The target was a pyridine nucleotide-disulphide oxidoreductase family protein from Clostridiaceae; the chain studied may be only one domain of it. The binder was an antibody Fv, a heavy variable domain (HC) paired with a light one (LC). Every structure described here was a computed model, and every reported effect on binding came from a computational score of the interface, not from an experiment. Residues are numbered sequentially along each chain as shown, not by an antibody numbering scheme.

Target sequence: MIKEKVLDLANHISNKKRGSKNEIKATDPEYMILELVVTNEMAEVALCMEIRKKVTAKEIAPLCGKALEETTKRLLELAEAGVCFVNQVDGIDIFWYDTWVPGIMEMMVNNKKNVKKYPQIARAFEAYGRVR

Starting design, HC and LC: VH: EVKLLESGPGLVQPSQTLSLTCTVSGFSHTKAADSWVRQPPGKGLEWIAAIGYVGTKNYNSALKSRLSINRDTSKSQVFLKMNSLQTEDTAIYFCTRIPVYEGRTYWGPGTMVTVSS VL: DIQMTQSPPSLSASLGDKVTITCQASQDASGFVAWYQQKPGKAPRQLIRYADELALGTPSRFSGSGSGRDFSFSISNVASEDIASYYCLQLDFPYTFGAGTKLEIK

Predicted complex (target, then binder):
């Protein structure tokens, strides 16, 4: 079953819209790599973020329409999955994500724990390089 | 300049359904959530409902069974419906827009709704 | 749900005074609070974000602090344009306002 919010996120990172001529489809490597480690709940939070713009959990939670605790959990999961960067400034976690390359594809492929658990990550990275 | 404008029926009768529209105009270049807040005459502010950027909805617990918030992004409009109106629902109703990356919240001027037989 | 107990309900100050308004949450308000100013006949204006961050355009004589259950808002050097009602808003859904504080200048 297709994770619809994860597919939306793949399009967002690609600066595309679902339904457009050049959309990212569920058969594309961008979706295939994300769906391995990202849930729809995580994607809902990431979709509220703007590419390469830093944000805290308390800033983005109203935009997501979620409790701060839930928003924080999803952001930390996104960071653990290799989608978001996190850095701590004055005791506060700050989150952002980049584009596919340099960015998310390289972070995912260099996550040895995830690549061991999901060999499909390496295949998705190779497919991305072939078609992009 | 971002502007919000509420529109609604003004006067309604008890037991009827309230339908309010908030129209957002002007340059808006960031992602935002939207909400409704009301204020009965001479009383404080009461938060009613919010809709997140991806459509997640939150409602005032006491009013939840009577409320529906929706959005039409193609028309830049946010809607509030409230069923089973009573006289205590008489208030000024405000809409708000909350663009996280702008560091501010926008408010409309409000629209008066009077519930009276 | 979190209820906010705001005090005092009204407050009279002289020009140049420092005034402090408090909100106490019925349980930990992990989303913090925002503070709003409402002048008669106008829509509210956000002054403070997330307990202590000034909203864009807020004069520095306004300040906020607090965490957990106890939050404070202060105006230093009160001016005549500060005549208004002030509200806290806790930011854990569902959001709830305090009852408000009316500030008058004597």
């Amino acid at each position: 079953m297709i994770k619809e919010k994860v597919l939306d996120l793949a399009n967002h990172i690609s600066n595309k819209k679902r339904g457009s001529k050049n959309e990212i489809k569920a058969t594309d490597p961008e979706y295939m790599i994300l769906e391995l480690v990202v849930t729809n709940e995580m994607a809902e939070v990431a979709l509220c973020m703007e590419i390469r713009k830093k944000v805290t959990a308390k800033e983005i939670a109203p935009l997501c329409g979620k409790a701060l605790e839930e928003t924080t959990k999803r952001l930390l999961e996104l960071a653990e999955a290799g989608v978001c960067f996190v850095n701590q400034v004055d005791g506060i976690d700050i989150f952002w994500y980049d584009t596919w390359v340099p960015g998310i594809m390289e972070m995912m492929v260099n996550n040895k724990k995830n690549v061991k658990k999901y060999p499909q990550i390496a295949r998705a990275f190779e497919a991305y390089g072939r078609v992009r | 300049e971002v502007k919000l404008l509420e529109s609604g029926p003004g006067l309604v009768q008890p037991s009827q359904t309230l339908s309010l529209t908030c129209t957002v105009s002007g340059f808006s270049h960031t992602k935002a959530a939207d909400s409704w807040v009301r204020q009965p005459p001479g009383k404080g502010l009461e938060w009613i409902a919010a809709i997140g950027y991806v459509g997640t909805k939150n409602y005032n617990s006491a009013l939840k069974s009577r409320l529906s918030i929706n959005r039409d992004t193609s028309k830049s409009q946010v809607f509030l419906k409230m069923n089973s109106l009573q006289t205590e629902d008489t208030a000024i109703y405000f809409c708000t827009r909350i663009p996280v990356y702008e560091g501010r919240t926008y408010w409309g001027p409000g629209t008066m709704v009077t519930v009276s037989s | 749900d979190i209820q906010m107990t705001q005090s005092p309900p009204s407050l009279s100050a002289s020009l140049g005074d420092k005034v402090t308004i408090t909100c106490q949450a019925s349980q930990d308000a992990s989303g913090f609070v925002a503070w709003y100013q409402q002048k008669p006949g106008k829509a509210p204006r956000q002054l403070i974000r997330y307990a202590d961050e000034l909203a864009l355009g807020t004069p520095s004589r306004f300040s906020g602090s607090g965490s957990g259950r106890d939050f404070s808002f202060s105006i230093s050097n009160v001016a005549s344009e500060d005549i208004a009602s002030y509200y806290c808003l806790q930011l854990d859904f569902p959001y709830t306002f305090g009852a408000g504080t009316k500030l008058e200048i004597k």

The modelled site combined helical and loop segments of the target. Its nonpolar part included L47, C48, V55, I60, P62 and L63, and charged residues lay among these: E44, E50, K53, K58 and E59. In the starting design, HC covered H12, the stretch from E44 to V55, and the stretch from E59 to G65. LC sat mainly over K58, E59, P62 and G65. Each design below was compared with the current lead, meaning the best design found up to that point.

### HC Y101F

The first edit replaced Y101 in CDR-H3 of HC with phenylalanine, and predicted affinity was much lower than for the starting design, which remained the current lead. Y101 had packed against target residues E50, K53, V55 and I60, and its side chain had hydrogen-bonded to the backbone of E50. Phenylalanine has no hydroxyl and could not keep that bond. The model also failed to place the new ring reliably, so the contacts did not show how much of the large drop came from the missing bond alone.

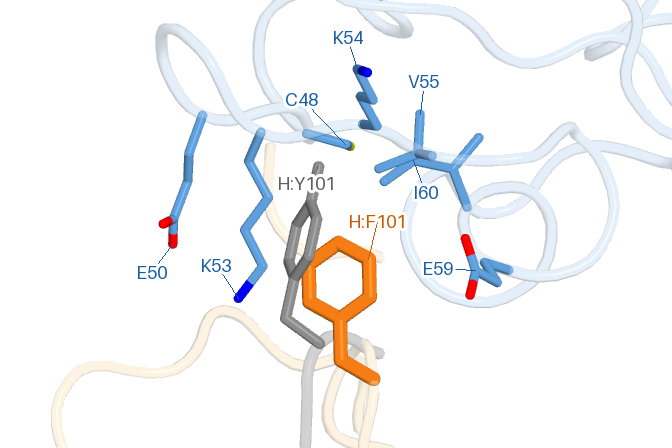
HC Y101F in close-up, with the old side chain in gray, the new one in orange and target residues including E50, K53, V55 and I60 in blue. Dashes in these pictures mark polar contacts in a single prediction; the text goes by what most predictions agree on, which may be fewer bonds.

### HC Y53E

Y53, in CDR-H2 of HC, was changed to glutamate. This design scored about level with the current lead and was not carried forward. The tyrosine had rested on target residues L47, C48 and L63, while its backbone paired with that of L63. Glutamate gave up L47 but kept C48, L63 and the backbone pairing. HC K31 lost its bonds to H12 and to the backbone of M49. The retained contact with L63 may have helped the design hold its score.

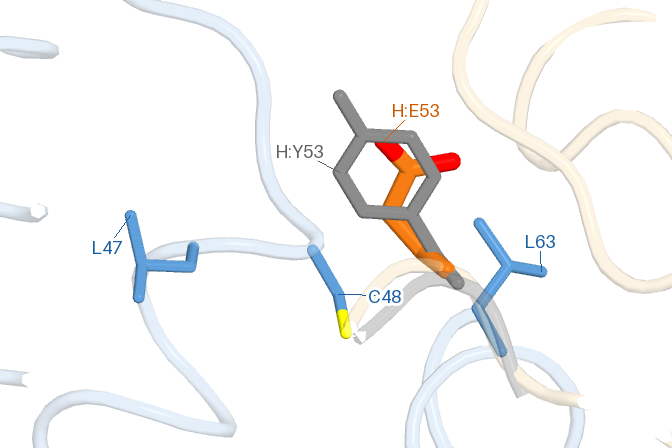
HC Y53E in close-up beside target residues L47, C48 and L63.

### HC G52S

Next to that position, G52 in CDR-H2 of HC became serine, and the design scored below the current lead, which stayed as it was. The glycine had made only slight contact with L63, C64 and G65 of the target. The serine could not be placed with confidence. Glycine has no side chain, so even a small one may have been unwelcome this close to the target.

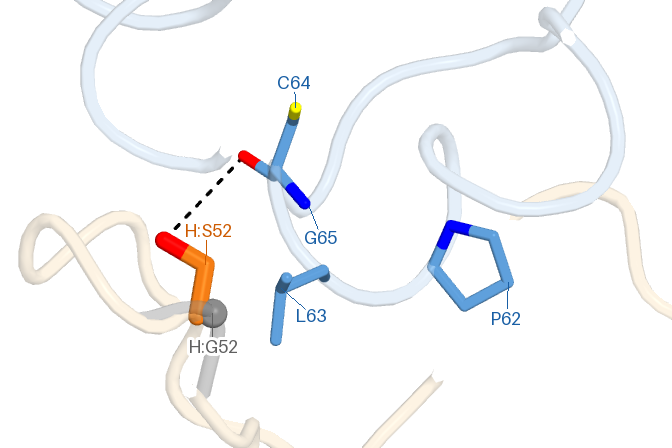
HC G52S in close-up, with target residues P62, L63, C64 and G65.

### HC Y53D

Position 53 of HC was edited again, this time from tyrosine to aspartate. Predicted affinity fell far below that of the current lead, and the edit was dropped. The contacts at stake were those already described: L47, C48 and L63, plus the backbone pairing with L63. Aspartate had no dependable position in the model. It carries the same charge as glutamate but is shorter, so reach, rather than charge, may have separated the two results.

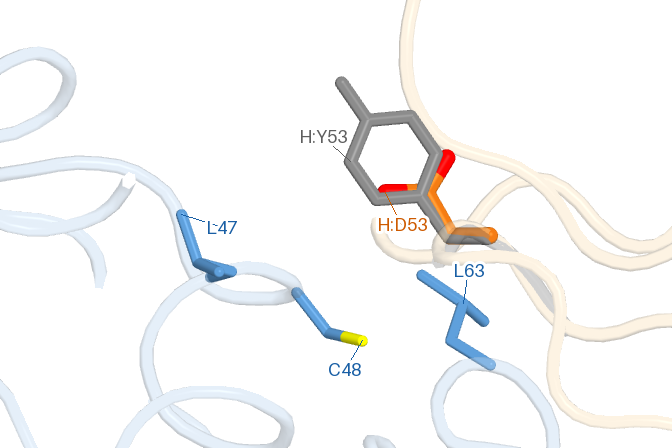
HC Y53D in close-up, with target residues L47, C48 and L63.

### HC K31T

In CDR-H1 of HC, K31 was replaced by threonine, which left the design scoring far below the current lead; the lysine was retained. K31 had been one of the busiest residues in the interface. Its side chain hydrogen-bonded to H12 and to the backbone of L47 and M49, and it also lay against C48 and E50 of the target. No trustworthy placement emerged for the threonine, which is shorter and uncharged and probably could not span the same set of partners.

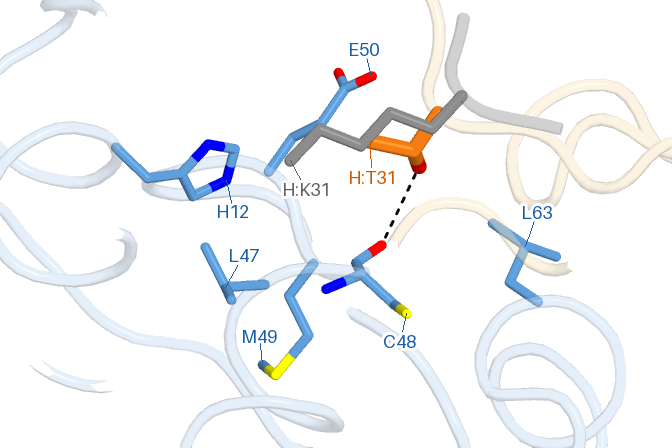
HC K31T in close-up, with target residues H12, L47, C48, M49, E50 and L63.

### LC S30H

Attention moved to CDR-L1 of LC, where S30 became histidine. Predicted affinity was higher, and this design became the current lead, with H30 carried forward. The serine had only grazed L68 of the target. In the new model, the backbone of H30 hydrogen-bonded to K58. Nearby, LC D92 came to rest on A67, and its side chain bonded to the backbone of L68. These added polar contacts plausibly contributed to the gain, although none was made by the histidine side chain itself.

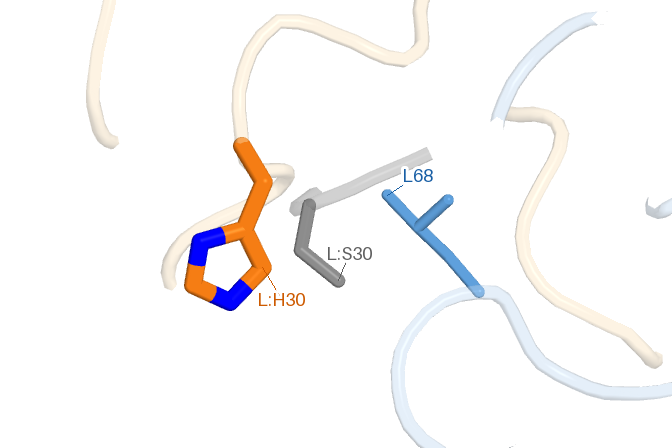
LC S30H in close-up beside target residue L68.

### HC V54A

With LC H30 in place, V54 in CDR-H2 of HC was trimmed to alanine, and the design scored far below the current lead, so valine stayed. V54 had packed against E44 and L47 of the target. Alanine still met both, and its backbone gained a hydrogen bond to K5. Elsewhere, HC Y101 lost its bond to the backbone of E50, LC H30 its bond to K58, and LC F93 its contact with P62. Alanine's smaller nonpolar surface may have filled this spot less well.

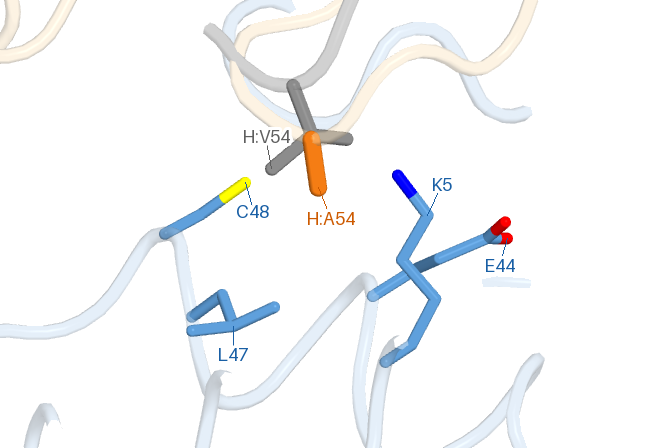
HC V54A in close-up, with target residues K5, E44, L47 and C48.

### LC Y95F

In CDR-L3 of LC, Y95 was changed to phenylalanine, with no real change in predicted affinity; the current lead was kept. Both side chains made only slight contact with target residue P62. Small packing gains appeared elsewhere: HC K31 on L63, LC H30 on L68 and LC F32 on P62. Since the hydroxyl at position 95 had no listed partner on the target, its removal would be expected to matter little.

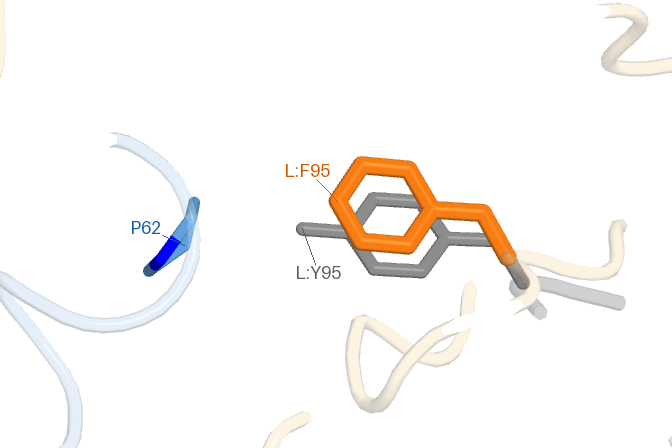
LC Y95F in close-up beside target residue P62.

### HC Y53H

A third substitution at HC position 53 put histidine in place of tyrosine, and predicted affinity came out much lower than the current lead's. The edit was not kept. Histidine held its contact with C48 and the backbone pairing with L63, but its side chain no longer packed against L47 or L63. LC F32 gained P62. Histidine is aromatic but smaller and more polar than tyrosine, and the lost packing on L63, which glutamate had preserved, may explain part of the fall.

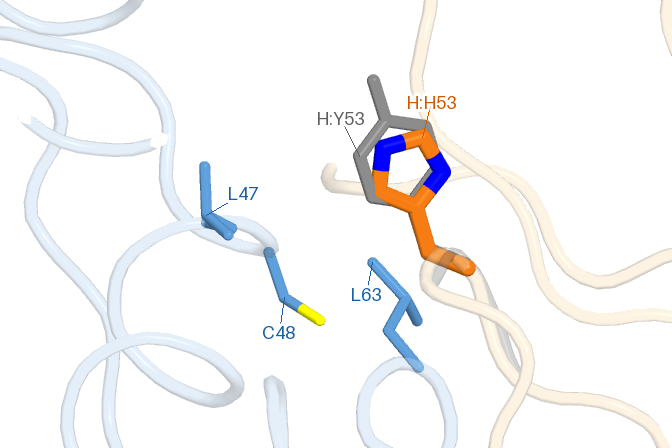
HC Y53H in close-up, with target residues L47, C48 and L63.

### LC F32M

F32, in CDR-L1 of LC, was exchanged for methionine. The design scored above the current lead and replaced it, so M32 joined H30 in LC. Phenylalanine had packed against K58, A61 and L68 of the target; methionine kept K58 and L68 and let go of A61. The listed contacts therefore shrank slightly while the score improved, and they do not explain the gain. Methionine is at least nonpolar and flexible, which may have suited this surface.

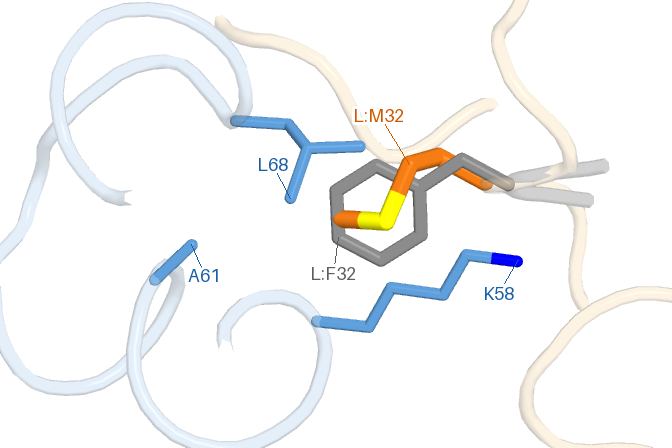
LC F32M in close-up, with target residues K58, A61 and L68.

### HC N58L

The next edit turned N58 in CDR-H2 of HC into leucine. Its score was far below that of the current lead, and asparagine was retained. The side chain of N58 had formed a hydrogen bond to the backbone of target residue G65. Leucine cannot form such a bond, and the model gave it no settled position. Loss of this polar contact is the likeliest reason for the drop.

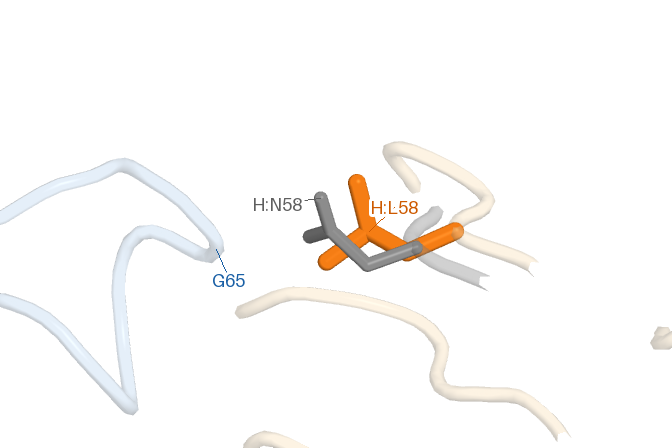
HC N58L in close-up at target residue G65, with the variant laid onto the earlier design's pose.

### HC N58F

Phenylalanine was then tried at the same HC position, and this design too had a much lower predicted affinity than the current lead, which did not change. Again the bond from the N58 side chain to the backbone of G65 was at stake, and again the replacement was not placed reliably. Phenylalanine, like leucine, has no polar group in its side chain to make that bond, so the same inference applies.

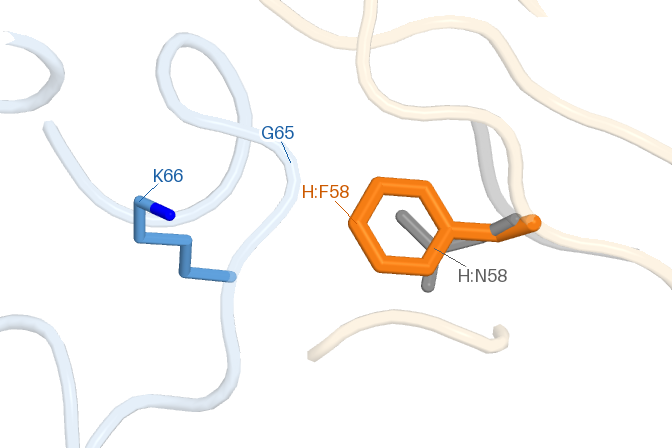
HC N58F in close-up at target residues G65 and K66, with the variant laid onto the earlier design's pose.

### HC G52I with HC I98D

Two HC edits were made together: G52I in CDR-H2 and I98D in CDR-H3. The pair scored far below the current lead, and neither was carried forward. G52 had lightly touched P62, L63 and G65 of the target, and I98 had lightly touched L63. Neither new side chain was placed with confidence. The bulk of isoleucine at a glycine position and the charge of aspartate near nonpolar L63 could each have done harm, but the design cannot divide the loss between them.

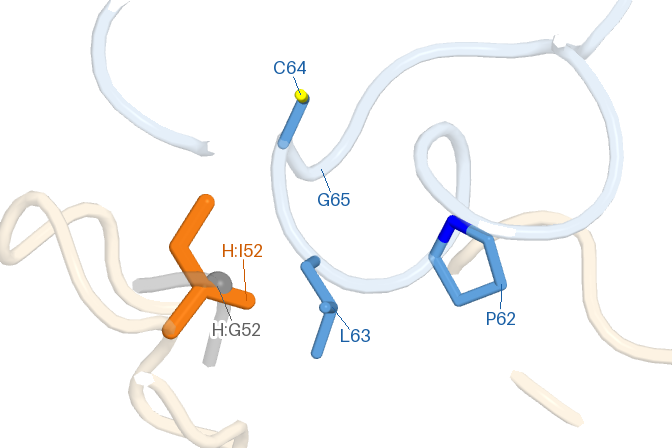
HC G52I in close-up, with target residues P62, L63, C64 and G65.

### HC T30S with LC R49M

This design joined T30S in CDR-H1 of HC to R49M in the LC framework, and it scored much the same as the current lead, which was left unaltered. T30 and its serine replacement both made slight contact with E50 of the target. R49 had brushed E59, whereas methionine had no lasting contact with the target. The backbone of HC V54 gained a hydrogen bond to K5. Both positions lay at the margin of the interface, which fits the small effect.

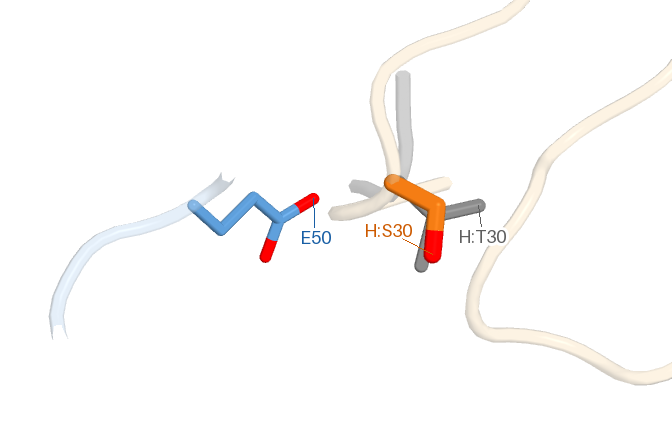
HC T30S in close-up beside target residue E50.

### HC N58H with HC Y101N

N58H in CDR-H2 and Y101N in CDR-H3 were introduced together in HC, and predicted affinity dropped far below the current lead's; both original residues stayed. The edits put at risk the side-chain bond from N58 to the backbone of G65, the bond from Y101 to the backbone of E50, and the packing of Y101 on target residues E50, K53 and V55. Neither replacement was confidently positioned. Asparagine at 101 lacks an aromatic ring, a plausible cost, though the share of each edit remained unknown.

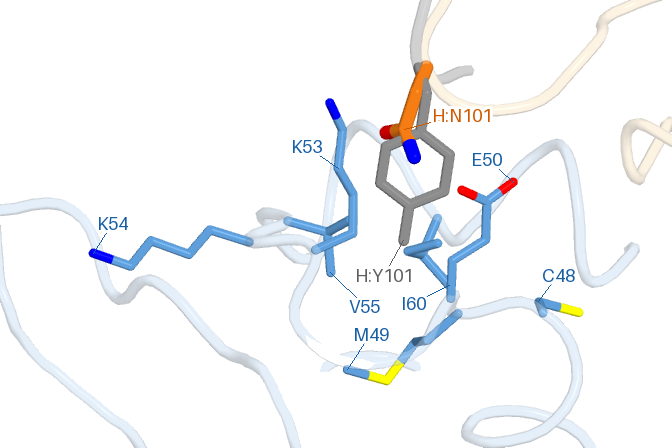
HC Y101N in close-up, with target residues including M49, E50, K53, V55 and I60.

### HC Y101F with LC F93V

Y101F returned in HC, now alongside F93V in CDR-L3 of LC. This design scored above the current lead and took its place, carrying both edits forward. F101 lost the bond to the backbone of E50 but packed against E50, K53, V55, I60 and L63 of the target. V93 touched K66 and A67, where F93 had met P62, G65 and K66. The HC V54 backbone gained a bond to K5, LC H30 gained L68 and LC M32 gained P62. In exchange, HC K31 lost its packing on E50, HC T56 its bond to the backbone of C64, and LC D92 its contact with A67. The wider nonpolar contact of F101 may have helped. Y101F had scored poorly alone in the starting design, but the LC had since changed at positions 30 and 32 as well as 93, so the source of the reversal was not isolated.

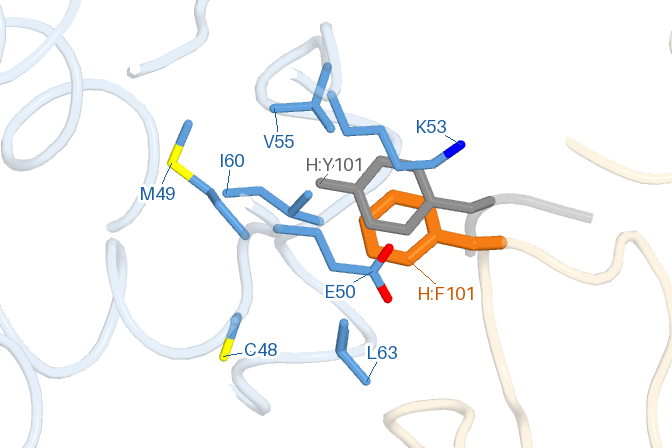
HC Y101F in close-up, with target residues including E50, K53, V55, I60 and L63.

### HC V100R with LC M32Y

V100R in CDR-H3 of HC was paired with M32Y in CDR-L1 of LC, and the design scored far below the current lead, so both edits were set aside. V100 had packed against E59 and L63 of the target; arginine met I60 and L63 instead. Y32 kept K58, P62 and L68, added A61, and formed a side-chain bond to the backbone of K58. LC D92 regained A67. However, HC F101 lost I60 and L63, and LC Y50 lost its bond to the backbone of E59. The disturbed packing of F101 may have contributed, but the two edits cannot be separated.

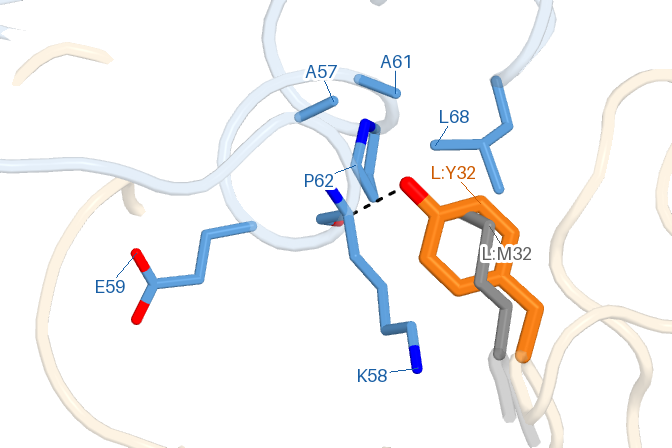
LC M32Y in close-up, with target residues including K58, E59, A61, P62 and L68.

### The final design

The best design overall was therefore the one carrying HC Y101F and LC S30H, F32M and F93V. Its predicted affinity was far higher than that of the starting design, and its interface was modelled with confidence. Whether it binds in reality is unknown.

Final design, HC and LC: VH: EVKLLESGPGLVQPSQTLSLTCTVSGFSHTKAADSWVRQPPGKGLEWIAAIGYVGTKNYNSALKSRLSINRDTSKSQVFLKMNSLQTEDTAIYFCTRIPVFEGRTYWGPGTMVTVSS VL: DIQMTQSPPSLSASLGDKVTITCQASQDAHGMVAWYQQKPGKAPRQLIRYADELALGTPSRFSGSGSGRDFSFSISNVASEDIASYYCLQLDVPYTFGAGTKLEIK

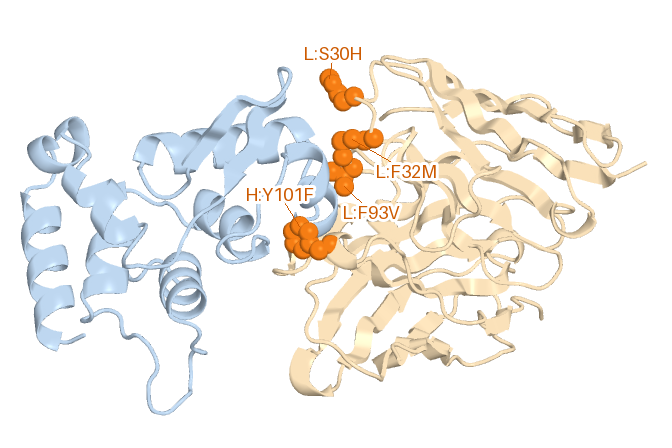
The whole final complex, with the target in pale blue, the binder in pale orange and the side chains that differ from the start shown as orange spheres.

### What this target wants from a binder

The predictions favored an HC that anchored both sides of the nonpolar patch around L47, C48 and L63. At HC 31, they favored a long, charged lysine able to reach H12 and the backbone of L47 and M49; threonine fared badly. At HC 58, they favored asparagine, bonded to the backbone of G65, over leucine and phenylalanine. Valine was preferred to alanine at HC 54, and glycine to serine at HC 52.

HC 53 called for a side chain that kept its contact with L63. Tyrosine did so and glutamate was tolerated, but aspartate and histidine were not. HC 101 favored an aromatic residue, though the choice between tyrosine and phenylalanine depended on the rest of the design. Asparagine there was tested only in a pair.

In LC, histidine at 30 and methionine at 32 were each favored on their own evidence. Valine at 93 was supported only together with HC Y101F. The predictions advised caution over arginine at HC 100 and tyrosine at LC 32, which were tried only together. LC 95 tolerated the loss of its hydroxyl, and the paired edits at HC 30 and LC 49 had little effect, so these marginal positions appeared to offer less than the central contacts.